Sequence changes in a minibinder against a HicB family antitoxin

The binder covers a surface made of an acidic helix with exposed leucines, a neighbouring sheet with aromatic side chains, and adjoining loops. The target is a type II toxin-antitoxin system HicB family antitoxin from the PVC group, possibly a single domain of it.

Target sequence: MKLKITAQIHREGKWFVAFCPEFPEANGQGETVEECVQSLRDAIELLLEDRREDATRMMPKDTQVLDLA

Starting binder, 86 residues: QLFFRVPSELVNKDDFLRVAREKRIKIPEEEQDATVDFAKLVAEGKASLNAEDGAEFYRRNGVEVPDAVISTLALLIKQFLRRLAQ

Predicted starting complex, target first:
Amino acid sequence: MKLKITAQIHREGKWFVAFCPEFPEANGQGETVEECVQSLRDAIELLLEDRREDATRMMPKDTQVLDLA
Amino acid sequence: QLFFRVPSELVNKDDFLRVAREKRIKIPEEEQDATVDFAKLVAEGKASLNAEDGAEFYRRNGVEVPDAVISTLALLIKQFLRRLAQ
Repeated sequence: MKLKITAQIHREGKWFVAFCPEFPEANGQGETVEECVQSLRDAIELLLEDRREDATRMMPKDTQVLDLA
Repeated sequence: QLFFRVPSELVNKDDFLRVAREKRIKIPEEEQDATVDFAKLVAEGKASLNAEDGAEFYRRNGVEVPDAVISTLALLIKQFLRRLAQ
């Protein structure tokens, strides 16, 4: 199953910047649109890793870590 | 919400950039030194790891970073400092 996300891309100075409404803490930047989109994908992966680590830091009993896909 | 302690002496550019590469986050060269310095301030408890403190720090240092991107840099710094604390 593919995760679909929205990227709103605009230019700030010399950078293309990507904002993702589904994951607003993750943003991308790049000198080209392609770089910028890839940067956003990597930033979302970082955000999800951070959320998982925070969620498991105080692991209640019976917590299970599941892989999707 | 940094709940672990890291001596600021352990915060160095080479290690920070290594973590950035592992996470596939490319940091423009002009932002690298300032971002490491901000991480040191966070590790020392002199700045909070958030977009507002980051934006102020970059502005004071004359480094242009899109405000929207600062939250992603903060996530990267958090991962880096967490690794150093382990």

In the starting complex, the binder's fourth helix runs from the target's Q29 across L46 and L47 to the acidic cluster of D50, E53 and D54. Binder residues 23 to 28 reach from the same target helix to W15 on the sheet. All structures and outcomes here are computed, and none is measured. Each variant is made from, and compared with, the best design so far, called the baseline.

Variant 1. E31D+V69T+K78R is predicted to perform worse against the target than the baseline. In the binder's fourth helix, R78 keeps the salt bridge to target D50 but loses the one lysine made to D54. T69 rests on target Q29 as valine did, and the shorter D31, in the second helix, gives up a marginal contact with it. Binder L76 also leaves target L46. Poorer charge pairing and packing may both contribute, but the replacements are not separated.

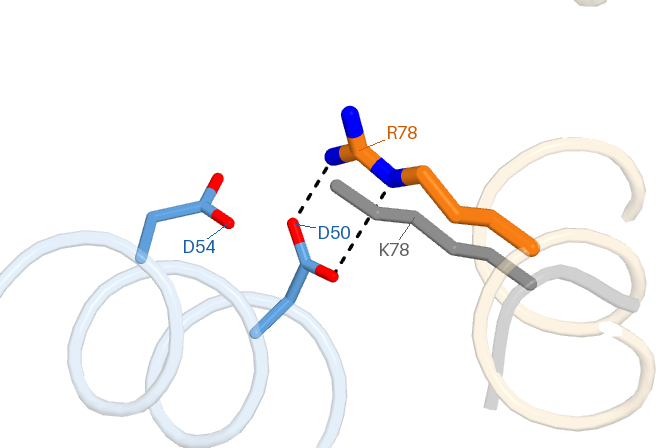
K78R beside target D50 and D54, with the old side chain gray, the new one orange and target residues blue. These views use one predicted model apiece and draw its polar contacts as dashes; the discussion ignores those that don't recur across predictions.

Variant 2. For K23F, the prediction in a word is better. Lysine 23, in the binder's first helix, lies on target L46 and forms a salt bridge with E49. Phenylalanine gives up the charge pair and packs against both residues, while binder I25 loses contact with L46. Covering this exposed leucine with a ring plausibly outweighs the salt bridge. The variant becomes the baseline.

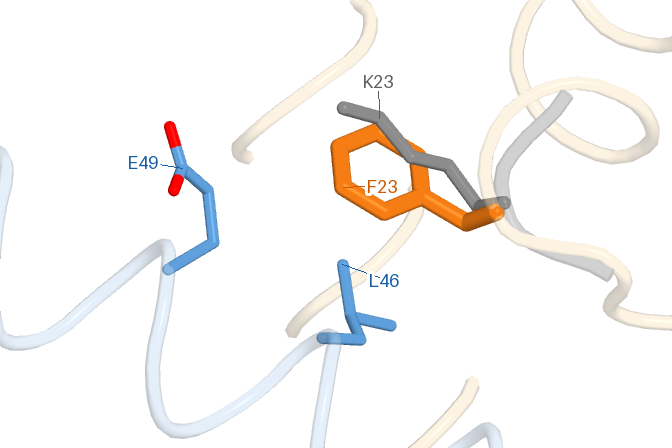
K23F with target L46 and E49.

Variant 3. Following F23K+P66L+V69M, predicted affinity increases. K23 recovers its salt bridge to target E49. In the loop before the fourth helix, L66 touches target W15 but not V17, where proline touched both. M69 extends along target N27, G28 and Q29, whereas valine reached only Q29, and binder A68 settles against target F19 and N27. Since position 23 is back to its starting residue, the gain over the start belongs to P66L and V69M jointly, probably through fuller coverage of the sheet. This is the new baseline.

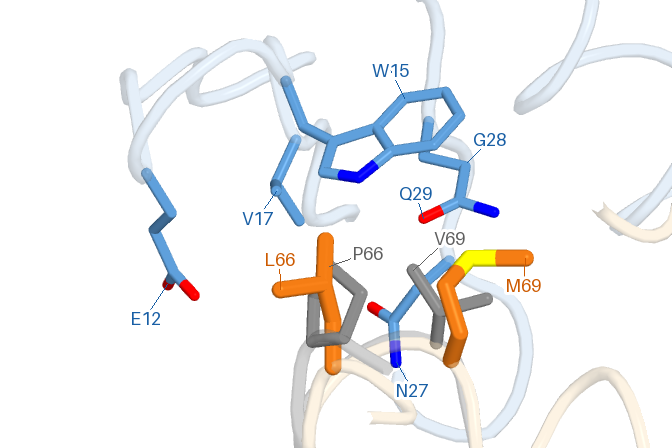
P66L and V69M with target E12, W15, V17, N27, G28 and Q29.

Variant 4. With K26P, affinity is expected to decrease. The binder's loop lysine only grazes target Q29 and E35. Proline packs on S39 and makes a backbone hydrogen bond to Q29, but binder I25 loses target D42 and A68 loses its packing on N27. The constrained backbone may shift the loop at a cost greater than the new contacts repay.

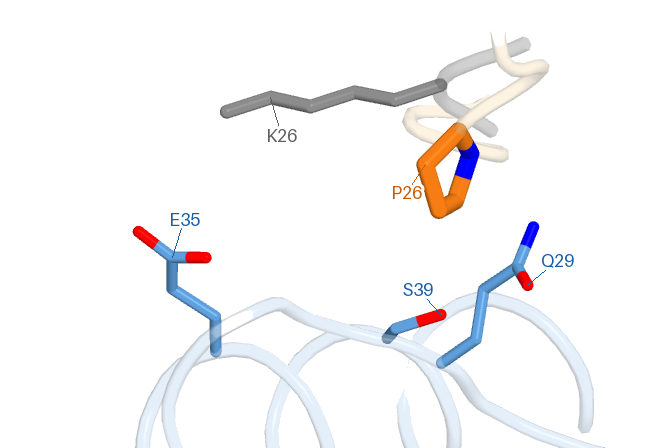
K26P with target Q29, E35 and S39.

Variant 5. L73Y is predicted to help binding. Leucine 73, in the fourth helix, has no stable contact with the target. Tyrosine is longer, carries a hydroxyl and forms a hydrogen bond with target Q29. That bond is the likely source of the gain, even though binder S71 stops packing on target E25. The replacement is carried forward.

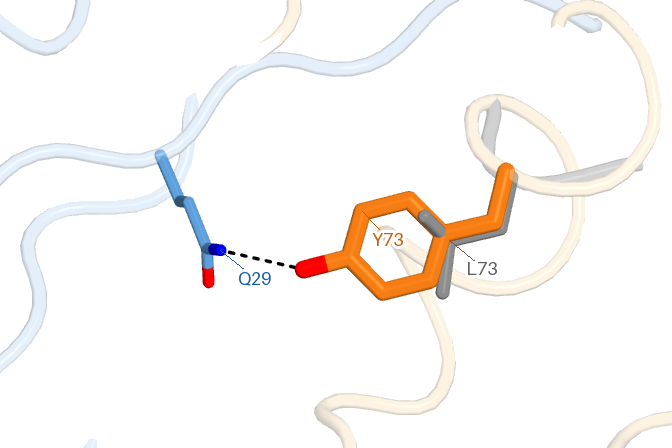
L73Y with target Q29.

Variant 6. A68P performs on par with the baseline in the model. Proline, which suits the first turn of a helix, keeps alanine's packing on target F19 and N27 and its backbone hydrogen bond to N27. It also reaches V17, while binder L75 loses target D50. There is no clear net benefit, and A68 is retained.

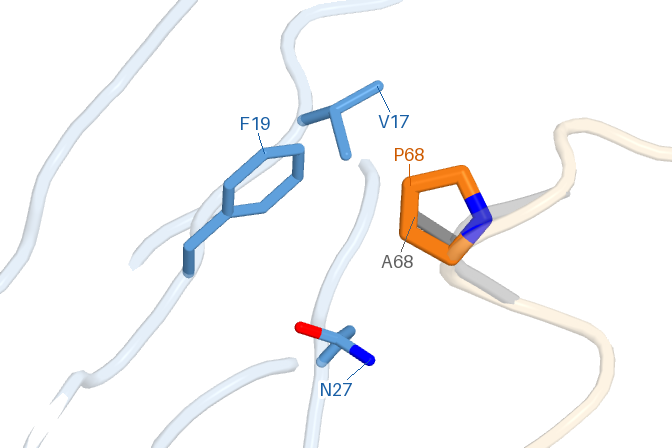
A68P with target V17, F19 and N27.

Variant 7. The computed verdict on N12T is neutral. Neither asparagine nor threonine at this binder loop position holds a contact with the target, so little change is unsurprising. The baseline stands.

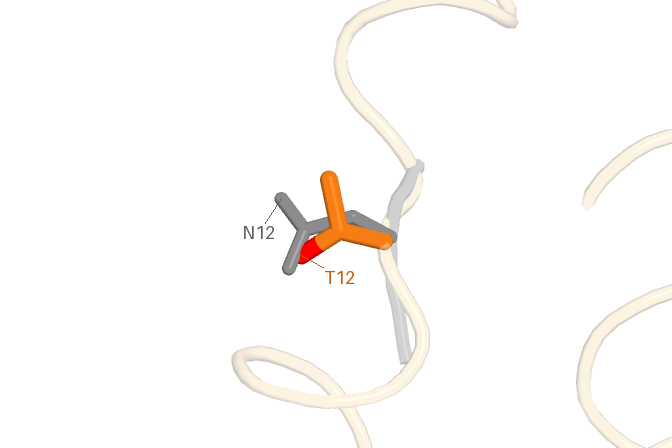
N12T, with no target residue close enough to be drawn.

Variant 8. After K26P+A68P+L81I, modelled affinity decreases. P26 again engages target Q29 and S39, and binder I25 again loses D42. P68 touches target V17 and N27 but gives up F19, while position 81 stays off the interface. Because K26P alone was unfavorable and A68P alone was neutral, K26P is the likeliest cause, although L81I is untested by itself.

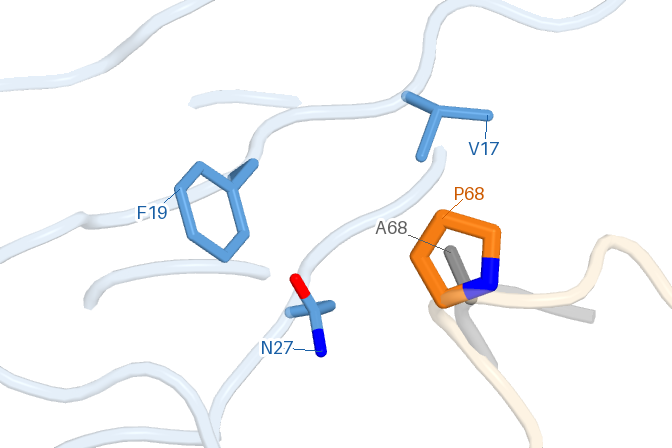
A68P with target V17, F19 and N27.

Variant 9. With E30A+T72N+R82E, predicted affinity drops sharply. R82, in the fourth helix, forms salt bridges with target D50, E53 and D54. Glutamate puts a negative charge beside that same cluster and gains only a pairing with R57. N72 preserves threonine's hydrogen bond to the backbone of target N27, A30 loses a faint contact with K14, and binder M69 slips off N27 and G28. Charge repulsion is the most plausible explanation, though it is not isolated.

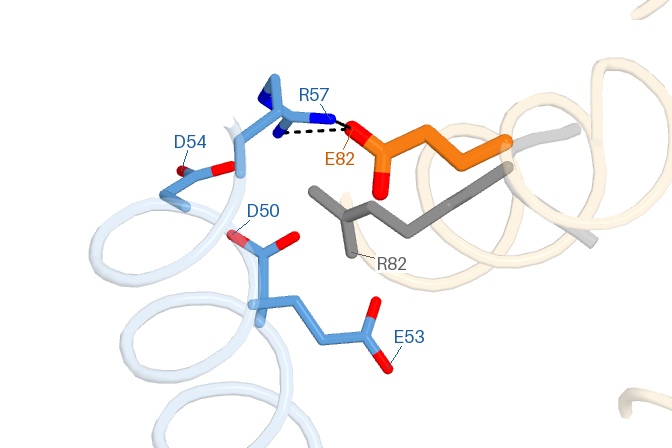
R82E with target D50, E53, D54 and R57.

Variant 10. R18A is predicted neither to help nor to hurt binding. This position in the binder's first helix makes no lasting target contact with either side chain, so its charge appears unimportant to the interface. It is not adopted.

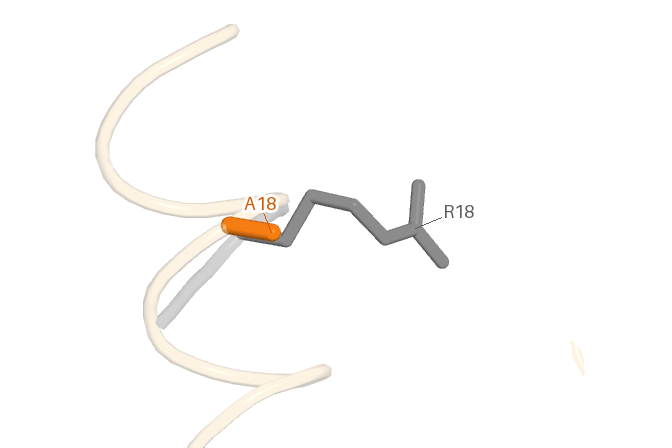
R18A, with no target residue close enough to be drawn.

Variant 11. A68V+Y73H+R82K is computed to perform far worse than the baseline. V68 keeps its hold on target N27 but loses F19, and the shorter H73 does not reproduce tyrosine's hydrogen bond to Q29. K82 retains the salt bridges to D50, E53 and D54 but lacks arginine's packing on E53. Any of these losses may matter, and preserving the charge at position 82 is not enough to protect this combination.

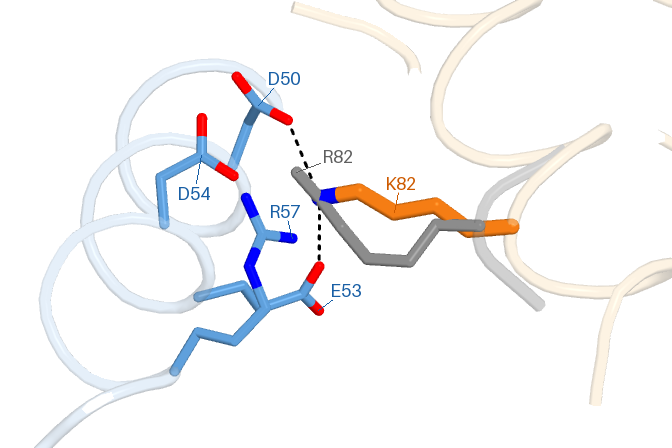
R82K with target D50, E53, D54 and R57.

Variant 12. For P28Y+L66N+R83V, the prediction is worse. Binder P28 is a loop residue resting on target W15. Tyrosine keeps that contact and adds a hydrogen bond to W15 and packing on Q29. However, the polar N66 gives up leucine's packing on W15 and Q29 and barely reaches E12 and V17. Position 83 stays away from the target. Losing nonpolar cover at 66 or loop rigidity at 28 could account for the decline.

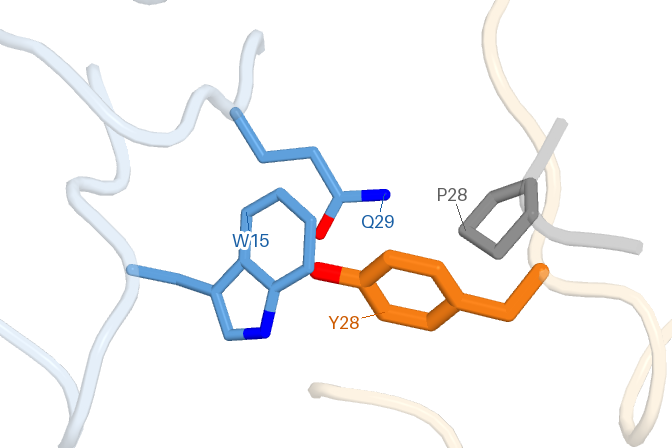
P28Y with target W15 and Q29.

Variant 13. Following K23Y+P28N+R82N, predicted affinity falls steeply. No reliable pose is obtained, so the new contacts are unknown. The replacements remove the charges that paired with target E49 and the acidic cluster, along with the proline on W15. An aromatic residue at 23 was favorable in an earlier baseline, which points tentatively to positions 28 and 82.

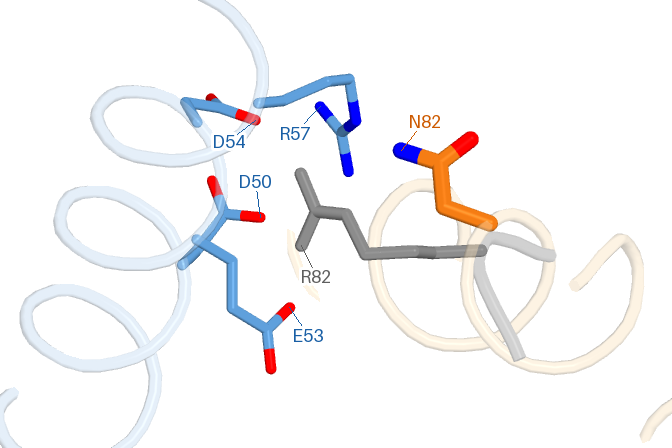
R82N with target D50, E53, D54 and R57.

Variant 14. P28H is expected to lower affinity. Histidine stays on target W15 and adds packing and a hydrogen bond at Q29, but binder L66 loses W15, I25 loses D42 and L75 loses D50. As in the tyrosine variant, extra contacts at position 28 accompany a poorer result. A compact, rigid proline may position this loop better than a large aromatic side chain.

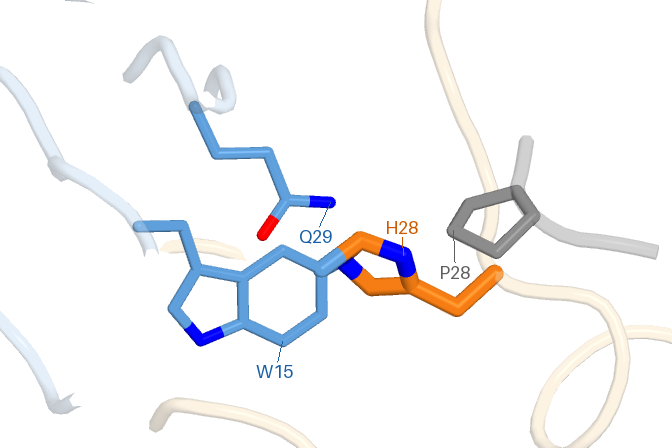
P28H with target W15 and Q29.

Variant 15. R24P is predicted to hurt binding severely. In the baseline, this binder loop arginine packs on target D42, and the variant yields no dependable pose. Proline removes a long, positive side chain next to an acid and restricts the backbone between K23 and I25, which both touch target L46. Either effect could be responsible.

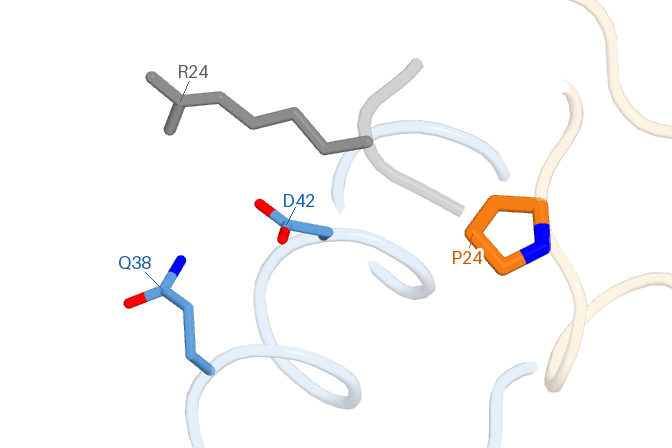
R24P, with the variant laid onto the earlier design's pose, beside target Q38 and D42.

Variant 16. F4E is modelled as performing about as well as the baseline. Near the binder's N terminus, phenylalanine only brushes target R57. Glutamate forms no stable contact, despite its complementary charge, so this position seems peripheral. F4 is kept.

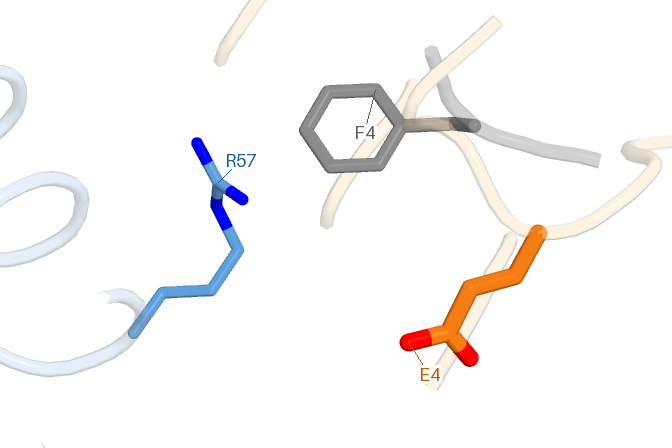
F4E with target R57.

Variant 17. The computed verdict on M69A+L75I+Q79R is much worse. All of these lie in the fourth helix. A69 gives up methionine's coverage of target N27 and G28 and scarcely reaches Q29, while neighbouring A68 loses F19 and its hydrogen bond to N27. I75 keeps leucine's contacts and adds target E25. R79 gains salt bridges to D50 and E53 but loses glutamine's packing on L46 and hydrogen bond to E49. The weakened grip on the sheet is a plausible cause, and the added charge pairs do not rescue the combination.

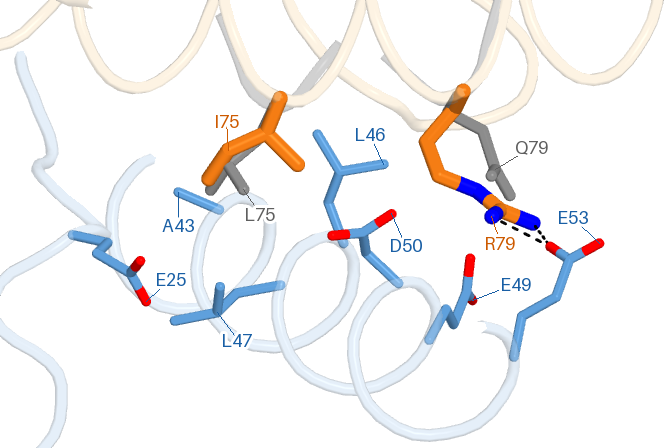
L75I and Q79R with target E25, A43, L46, L47, E49, D50 and E53.

Variant 18. After L10K, predicted affinity is maintained. Neither side chain at this binder loop position engages the target, which fits the neutral result. The baseline is unchanged.

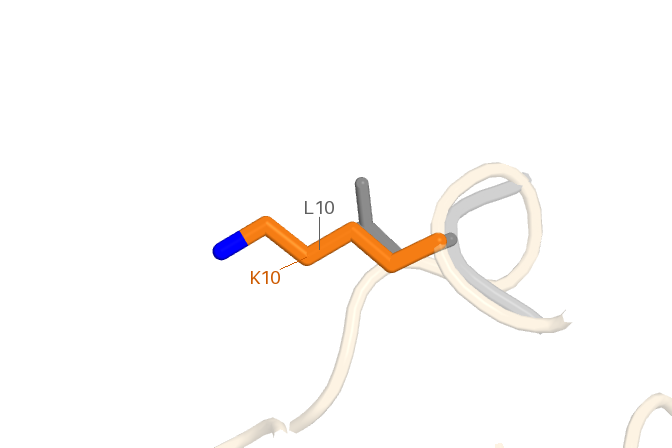
L10K, with no target residue close enough to be drawn.

The best design overall is variant 5, which carries P66L+V69M+L73Y relative to the start. It is predicted to bind far better than the starting design, and its modelled interface is confident.

Final binder: QLFFRVPSELVNKDDFLRVAREKRIKIPEEEQDATVDFAKLVAEGKASLNAEDGAEFYRRNGVEVLDAMISTYALLIKQFLRRLAQ

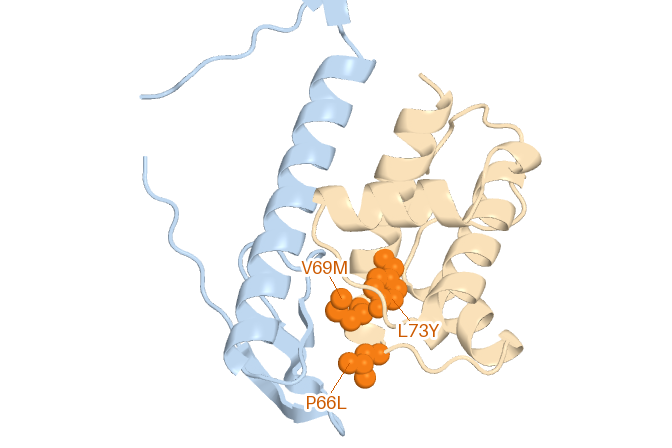
The final complex, with the target pale blue, the binder pale orange and side chains that differ from the start as orange spheres.

The predictions favor a binder whose fourth helix engages both the target's sheet and its acidic helix. On the sheet side, they favor nonpolar L66 and M69, as a pair, over target W15 and N27 to Q29, a small residue at 68 against F19, and tyrosine at 73 to hydrogen bond with Q29. Binder S71 and T72 bond to the target backbone at E25 and N27. Along the target helix, binder I25, L75 and L76 provide nonpolar cover for L46 and its neighbours, Q79 bonds to E49 and E53, and positive K78 and R82 meet the cluster of D50, E53 and D54. Support for these helix contacts comes from the structures and from combined replacements only. Position 23 accepts lysine or phenylalanine over L46, with phenylalanine preferred in the one direct comparison.

The predictions argue against proline at binder positions 24 and 26 and against exchanging P28 for a large ring. With less certainty, they disfavor a negative charge facing the acidic cluster, any replacement tried for R82, and shortening the side chains at 69 and 73. The replacements tested at 4, 10, 12 and 18 make little difference, and new contacts at one position offer no assurance of a gain when packing elsewhere is lost.